The target is a response regulatory domain-containing protein from Phyllobacterium.

Target sequence: MIVDGSPVVRKVARRIIASDTTFVTTADTGFQTIAACSVEMPDVIILDSALSDMPAPDIITQVRALPGGENSKIYLCLPEIDVTKIMRAKRAGAAGYLLKPFNRASIAEILPQVPMAG

Starting binder sequence: NLPKLNVTEEQRRKLLDTAARLRRAGYSDPIDVIDFLLIYAAMEVPDAEAVEAVDDYLLRAADGGASADEILDLFERIVNQ

Predicted structure:
């Protein structure tokens, strides 16, 4: 799941990740993220640090409280290393972080290894 | 027939600097160049519709056979309008 308020970032991220073996969903707010995770818990969540409606740690905490929420790998996406934001996200249950702008190589480092073209 | 991207002088400078950096890095895949440029533009430029129009334009150019260098040239022309 790609969570970012920018429709361009969501479109580009989907373009990088989508494949015959990888299903990509998107959300543009913290509320929408929690609602989507209540229906079906993603394997990986890439969560923008600057969503307008909710702090990222609060989103992570609420996702972790959902059925199956402990099974998702949640990565905080941010424009530069911010130790405070990263530590708060990790304390809430994040697996790590991803710098923005990101590319295919940085995304490949955090995705599960599956047989896929390319 | 280039899409319009209304930017401040500082935003223009940052966008052109990013394009110059990508050119020096020697990326060969036009899609990788578009991906980086458009994520960066989305961070710098608040008009999401204008940025998406640039993404669509550059993707069509790449589908039509534009090289990474040609994508960078098009982006610079869009920013300098």
């Amino acid at each position: 799941m790609i969570v970012d308020g920018s429709p361009v970032v969501r479109k580009v991220a989907r373009r990088i990740i989508a494949s015959d073996t990888t299903f990509v969903t998107t959300a543009d707010t913290g509320f929408q993220t929690i609602a989507a995770c209540s229906v079906e818990m993603p394997d990986v969540i890439i969560l923008d640090s600057a969503l307008s409606d909710m702090p990222a740690p609060d989103i992570i905490t609420q996702v972790r409280a959902l059925p199956g929420g402990e099974n998702s790998k949640i990565y905080l996406c941010l424009p530069e290393i911010d130790v405070t934001k990263i530590m708060r996200a990790k304390r809430a249950g994040a697996a790590g972080y991803l710098l923005k702008p990101f590319n295919r190589a940085s995304i490949a480092e955090i995705l599960p290894q599956v047989p896929m073209a390319g | 027939n280039l899409p319009k991207l209304n930017v401040t002088e500082e935003q223009r400078r940052k966008l052109l600097d990013t394009a110059a950096r990508l050119r020096r890095a020697g990326y060969s895949d036009p899609i990788d160049v578009i991906d980086f440029l458009l994520i960066y533009a989305a961070m710098e430029v608040p008009d999401a519709e204008a940025v998406e129009a640039v993404d669509d334009y550059l993707l069509r150019a790449a589908d039509g056979g534009a090289s990474a260098d040609e994508i960078l040239d098009l982006f610079e022309r869009i920013v300098n309008q």

All structures and binding outcomes described here are computed predictions, and none has been measured in an experiment.

The first design applies Glu52Thr to the starting binder, and predicted binding is stronger. On the binder's third helix, Glu52 forms a salt bridge with target Lys11, whereas the shorter threonine only grazes target Val8 and Lys11. Binder Leu38 also loosens against target Val8, so the contacts do not explain the gain. This design becomes the parent, the best so far and the base for further edits.

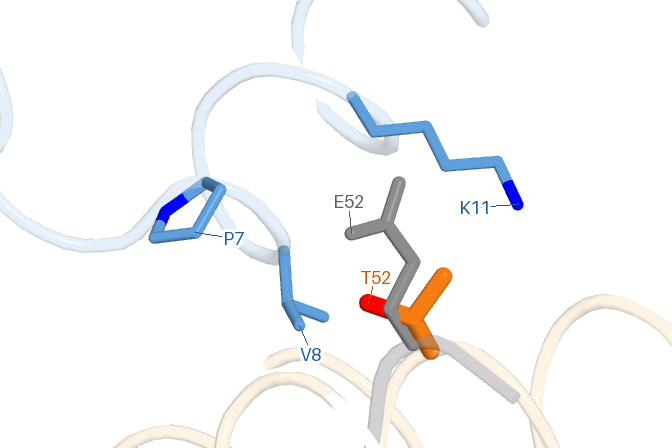
Glu52Thr beside target Pro7, Val8 and Lys11, with the old side chain in gray, the new one in orange and target residues in blue. These views use one predicted model apiece and draw its polar contacts as dashes; the description keeps to bonds found in a majority of the models.

Leu38Tyr makes predicted binding much weaker. In the parent, Leu38 sits on the second helix, in light contact with target Val8 and Val12. With tyrosine there, the binder has no reliable placement on the target. A plausible reading is that the space suits leucine but cannot take a rigid ring tipped with a hydroxyl. Leu38 stays.

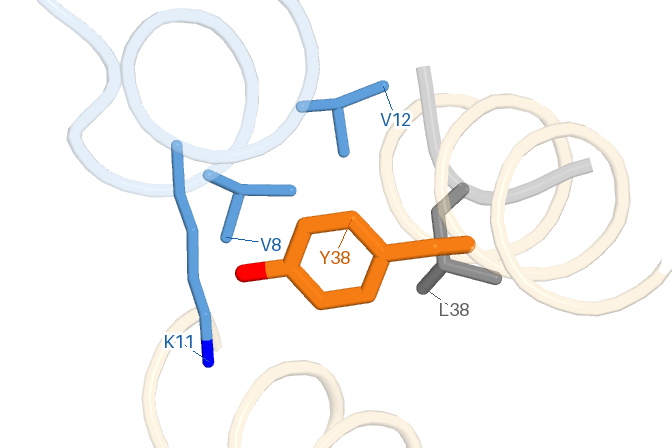
Leu38Tyr, shown with target Val8, Lys11 and Val12.

Ile39Trp is expected to hurt binding badly. Binder Ile39, also on the second helix, nestles against target Val12, Lys100, Pro101 and Phe102, where a target helix meets a loop. The tryptophan design yields no trustworthy complex. Its large indole probably cannot fit where the compact, branched isoleucine does, and the edit is dropped.

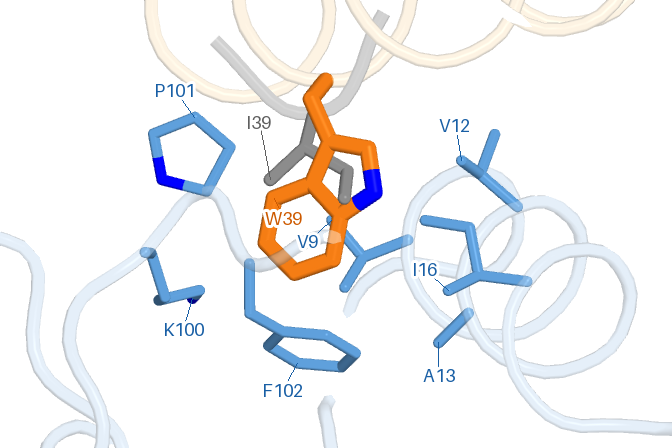
Ile39Trp among target Val9, Val12, Ile16, Lys100, Pro101 and Phe102.

With Phe36Met, predicted binding is much stronger. Phe36 on the binder's second helix rests on target Pro101, and methionine keeps that contact while also reaching target Asn103. A flexible nonpolar chain may follow this loop better than a flat ring can. Although binder Met43 loses its packing against target Pro101, this design is the new parent.

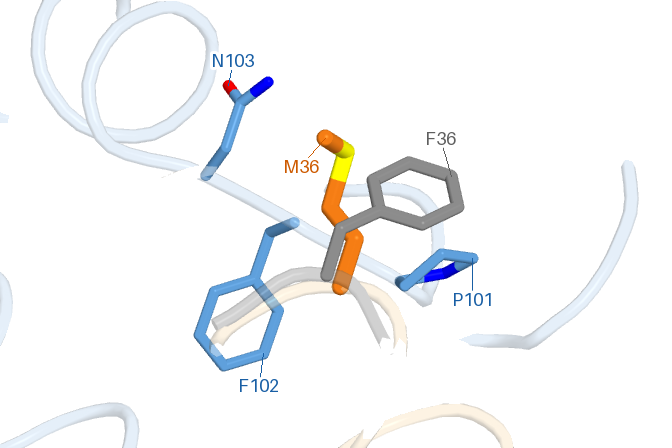
Phe36Met next to target Pro101, Phe102 and Asn103.

Ala48Leu + Asp56Gln greatly weakens predicted binding. Both positions lie on the binder's third helix, where Ala48 sits against target Pro7 and Asp56 forms a salt bridge with target Lys11. The edited binder cannot be placed with confidence. Leucine may crowd the proline, and neutral glutamine cannot keep the charge pair, but the two effects cannot be separated. Neither edit is kept.

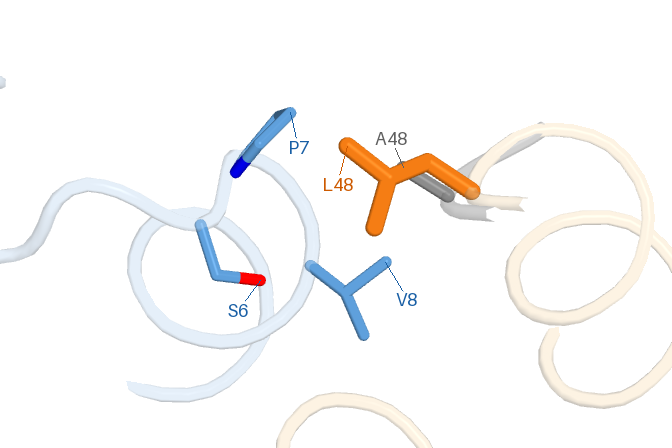
Ala48Leu near target Ser6, Pro7 and Val8.

Tyr40Lys + Thr52Glu is expected to help. At position 40 on the binder's second helix, lysine only brushes target Pro101, as tyrosine does. Glutamate returns to position 52 and restores the salt bridge with target Lys11. It is tempting to credit that bridge, but removing it helps in the starting binder, and neither edit is tested alone on this parent. Both are carried forward.

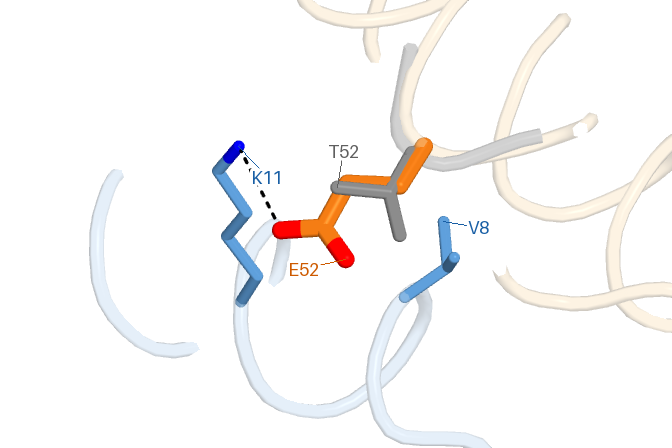
Thr52Glu alongside target Val8 and Lys11.

Arg77Ala leaves predicted binding about the same. Position 77 is on the binder's fourth helix, and neither arginine nor alanine makes a lasting contact with the target, which probably explains why losing a long, charged side chain matters so little. The parent keeps Arg77.

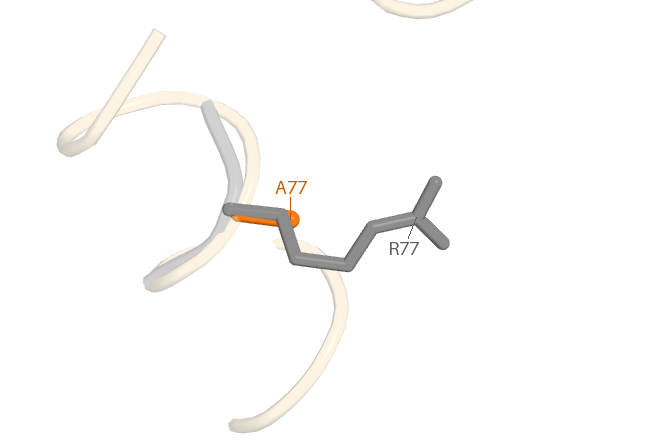
Arg77Ala, with no target residue close enough to be drawn.

For Asp32Gln + Glu52Tyr, predicted binding is far weaker. Asp32 on the binder's second helix pairs with target Arg104, while glutamine merely skims target Asn103 and Ala105. Binder Tyr52 gives up the salt bridge to target Lys11, instead lying against target Pro7, Val8 and Lys11 and hydrogen bonding to the Pro7 backbone. The added packing apparently does not make up for the lost charge pairs, though each edit's share is unknown. The parent is unchanged.

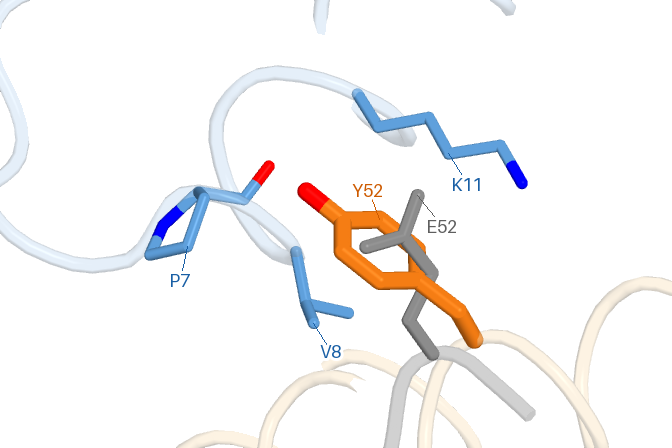
Glu52Tyr with target Pro7, Val8 and Lys11.

Tyr27Ile + Ile39Phe is expected to hurt. In a binder loop, Tyr27 has a faint contact with target Asn103 that isoleucine lacks. Binder Phe39 keeps the partners of Ile39 and adds target Val9 and Ile16. Nearby, binder Met43 regains target Pro101 as binder Met36 loses it, and the salt bridge from binder Asp29 to target Arg104 disappears. The ring may shift how the helix sits, but the loop edit could also contribute. Both are set aside.

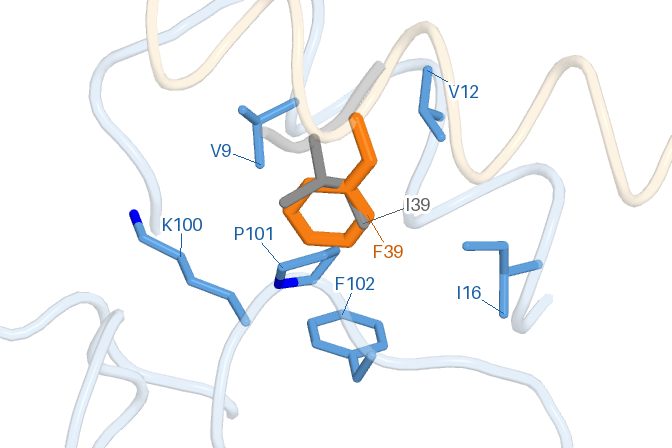
Ile39Phe among target Val9, Val12, Ile16, Lys100, Pro101 and Phe102.

Ile39Arg gives much weaker predicted binding. Where the parent's isoleucine fits against target Val12 and the loop from Lys100 to Phe102, arginine leaves no dependable bound arrangement. It would bring a long, positively charged side chain into a largely nonpolar spot on a positively charged face, which is likely costly. Ile39 remains.

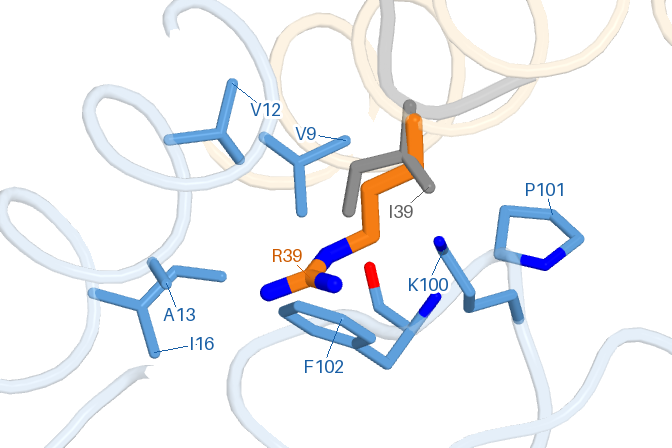
Ile39Arg laid onto the parent's pose, with target Val12, Ile16, Lys100, Pro101 and Phe102.

Arg13Gln makes no appreciable difference to predicted binding. This position belongs to the binder's first helix and has no persistent contact with the target before or after the edit. As with binder Arg77, removing a positive charge away from the interface seems to offer nothing, and the edit is not retained.

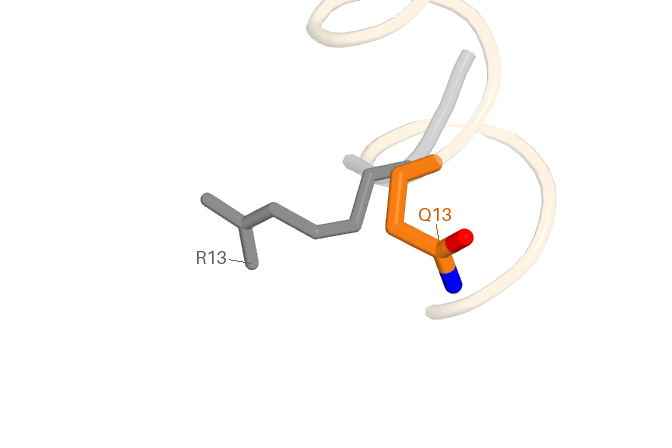
Arg13Gln on the binder, with no target residue near enough to show.

Leu59Asp is expected to hurt a great deal. Leu59 on the binder's third helix lies against target Arg15, and aspartate turns that packing into a salt bridge. Meanwhile, binder Glu52 loses its bridge to target Lys11 and settles against target Val8. Arginine offers a hydrocarbon stem as well as a charge, and covering it may be worth more than supplying another acid when binder Asp35 and Asp55 already pair with it. The parent keeps Leu59.

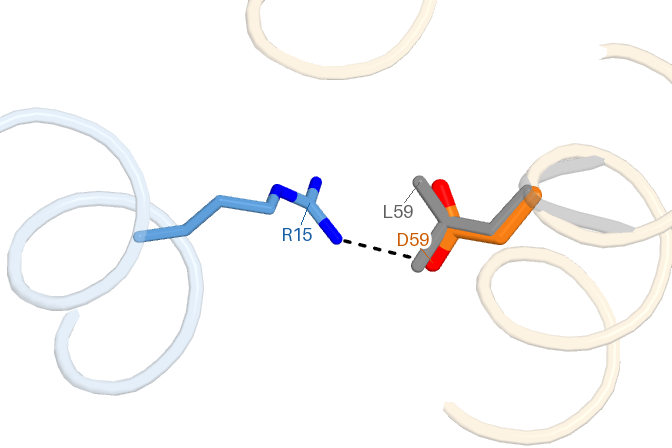
Leu59Asp beside target Arg15.

Met36Leu strengthens predicted binding. Leucine holds on to methionine's contacts with target Pro101 and Asn103 and adds target Phe102. Packing also appears between binder Asp32 and target Arg104, binder Lys40 and target Pro101, and binder Glu52 and target Lys11. The branched side chain may seat the helix more snugly along the loop than either methionine or phenylalanine does. This design becomes the parent.

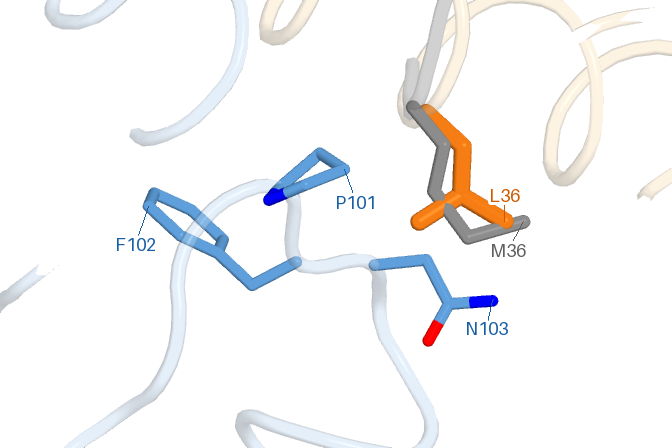
Met36Leu against target Pro101, Phe102 and Asn103.

With Met43Gln, predicted binding is far weaker. Met43 on the binder's second helix contacts target Pro79, Lys100 and Pro101, and the glutamine design has no convincing position on the target. The two side chains are similar in length, so polarity is the likelier cause: an amide is a poor match for proline rings and the stem of a lysine. Met43 is retained.

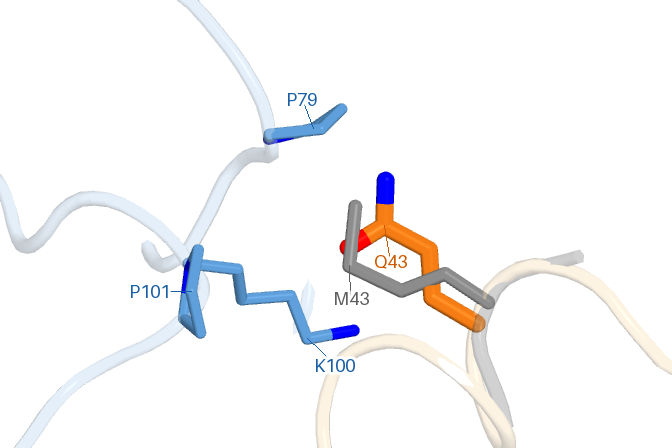
Met43Gln near target Pro79, Lys100 and Pro101.

Asp55Phe + Leu59Trp is expected to hurt severely. On the binder's third helix, Asp55 forms salt bridges with target Lys11 and Arg15, whereas phenylalanine simply leans on Lys11. Tryptophan at position 59 still covers target Arg15. Farther away, binder Asp29 and Asp32 lose their hold on target Arg104. Lost charge pairing and added bulk could both matter, and neither edit goes forward.

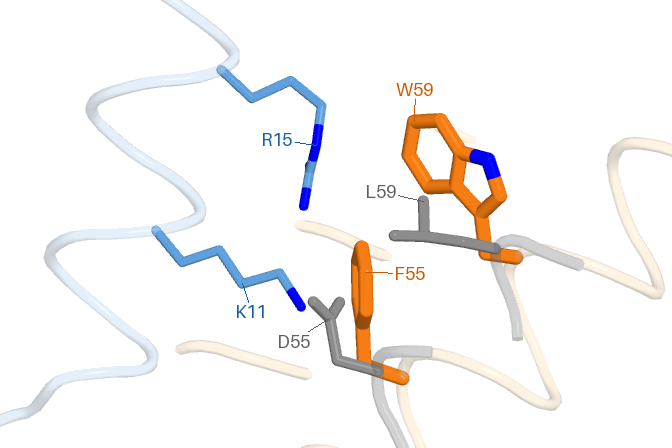
Asp55Phe + Leu59Trp with target Lys11 and Arg15.

Leu38Asp sharply weakens predicted binding. The parent's Leu38 makes only glancing contact with target Val8 and Val12, yet no reliable complex emerges with aspartate. A carboxylate beside these valines may lose contact with water without gaining a partner, and aspartate is also less favorable in a helix. The edit is discarded.

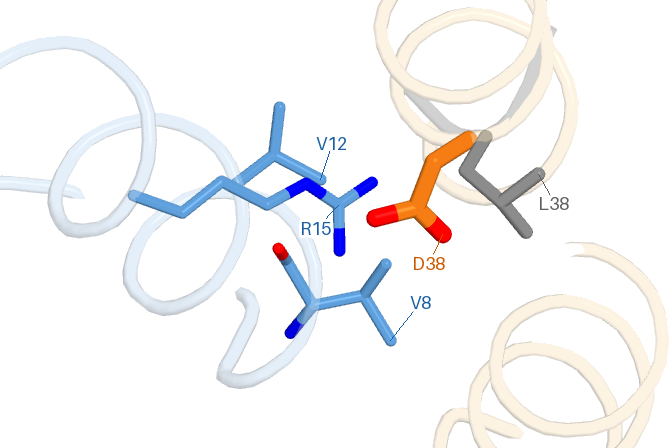
Leu38Asp laid onto the parent's pose, near target Val8, Val12 and Arg15.

Leu38Arg also makes predicted binding much weaker. Again the binder's placement is uncertain, so there are no new contacts to compare with leucine's light touch on target Val8 and Val12. Since aromatic, acidic and basic replacements all fare poorly, this position probably needs a nonpolar side chain of moderate size, perhaps partly to support the binder's own fold. Leu38 stays.

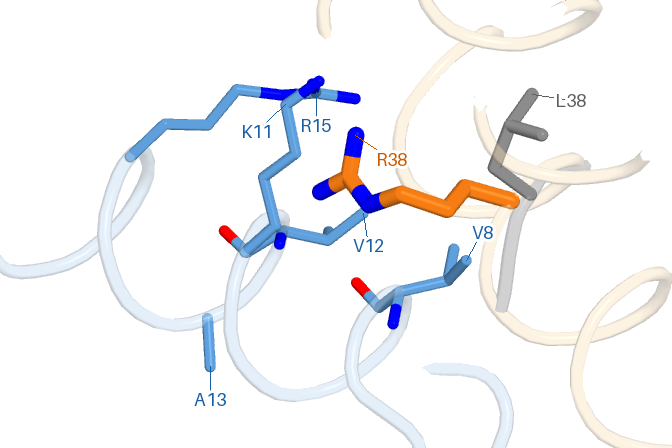
Leu38Arg laid onto the parent's pose, with target Val8, Lys11, Val12 and Arg15.

Asp35Glu is expected to hurt greatly. Asp35 on the binder's second helix contacts target Val12, Ile16 and Asn103 and forms a salt bridge with target Arg15. Glutamate keeps the packing but switches its bridge to target Arg104, also hydrogen bonding to that residue's backbone, while binder Asp32 loses its packing there. The extra methylene seems to carry the charge away from Arg15 toward an arginine that already has partners. The parent keeps Asp35.

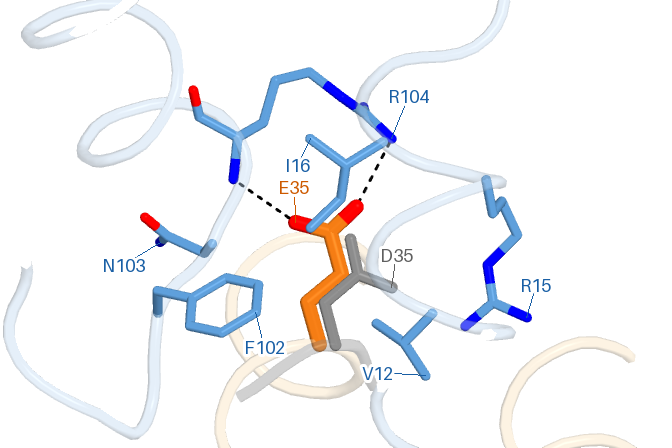
Asp35Glu among target Val12, Arg15, Ile16, Asn103 and Arg104.

Asp32Tyr + Leu59Glu leaves predicted binding far weaker. Binder Tyr32 lies against target Ile16 and Arg104 and hydrogen bonds to the Arg104 backbone, but the aspartate's salt bridge is gone. Binder Glu59 trades leucine's packing for bridges to target Lys11 and Arg15. Binder Ile31, Leu38 and Glu52 gain packing on the target helix, while binder Asp29 loses target Arg104 and binder Leu36 loses target Pro101 and Phe102. Together the edits may tilt the binder away from the target loop. Neither is kept.

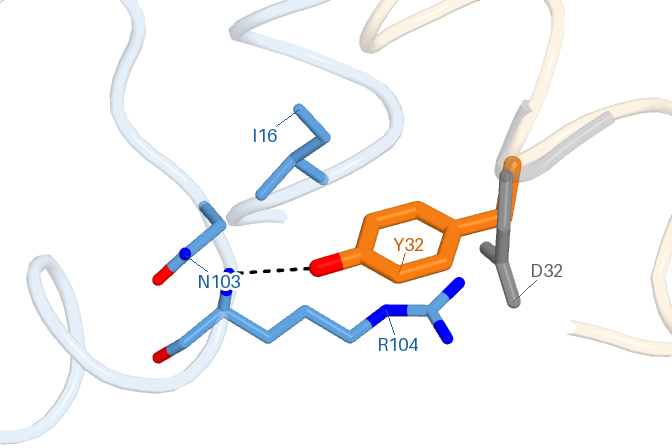
Asp32Tyr with the parent laid onto the new pose, beside target Ile16, Asn103 and Arg104.

The best design overall is the parent produced by Met36Leu. It differs from the start by Phe36Leu + Tyr40Lys, with position 52 back at glutamate. Its predicted binding is much stronger than that of the starting binder, and its interface is modelled with confidence.

Final binder sequence: NLPKLNVTEEQRRKLLDTAARLRRAGYSDPIDVIDLLLIKAAMEVPDAEAVEAVDDYLLRAADGGASADEILDLFERIVNQ

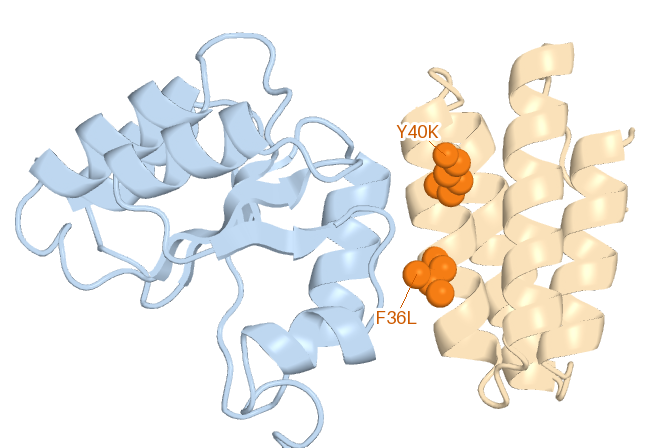
The whole final complex, with the target in pale blue, the binder in pale orange and the side chains that differ from the start as orange spheres.

The predictions favor a binder with a closely fitted nonpolar center bordered by acids. The second helix supplies most of that center: Leu36 follows target Pro101, Phe102 and Asn103, Ile39 spans target Val12 and the same loop, and Met43 covers target Pro79, Lys100 and Pro101. Medium-sized aliphatic or sulfur-containing side chains suit these sites, with leucine ahead of methionine and methionine ahead of phenylalanine at position 36. Binder Leu38 is worth keeping despite its slight contact. Binder Ala42 and Val51 meet target Val8, Ala48 meets target Pro7, and Lys40 rests on target Pro101, though no single edit establishes their preferences.

Around this center, the predictions favor acids that reach particular basic residues. Binder Asp29 and Asp32 pair with target Arg104, Asp35 and Asp55 with target Arg15, and Glu52, Asp55 and Asp56 with target Lys11. Binder position 35 prefers aspartate to the longer glutamate, position 52 also accepts threonine, and position 59 does best with leucine against target Arg15.

The changes to avoid are large rings or charges at binder positions 38 and 39, a polar amide at 43, and an acid at 59. Designs that remove binder Asp32, Asp55 or Asp56 also fare poorly, although each carries a second edit. Edits at the distant positions 13 and 77 change little. Against this target, a new contact is not expected to help simply because it is there, and several designs that gain one while disturbing existing packing or charge pairs have weaker predicted binding.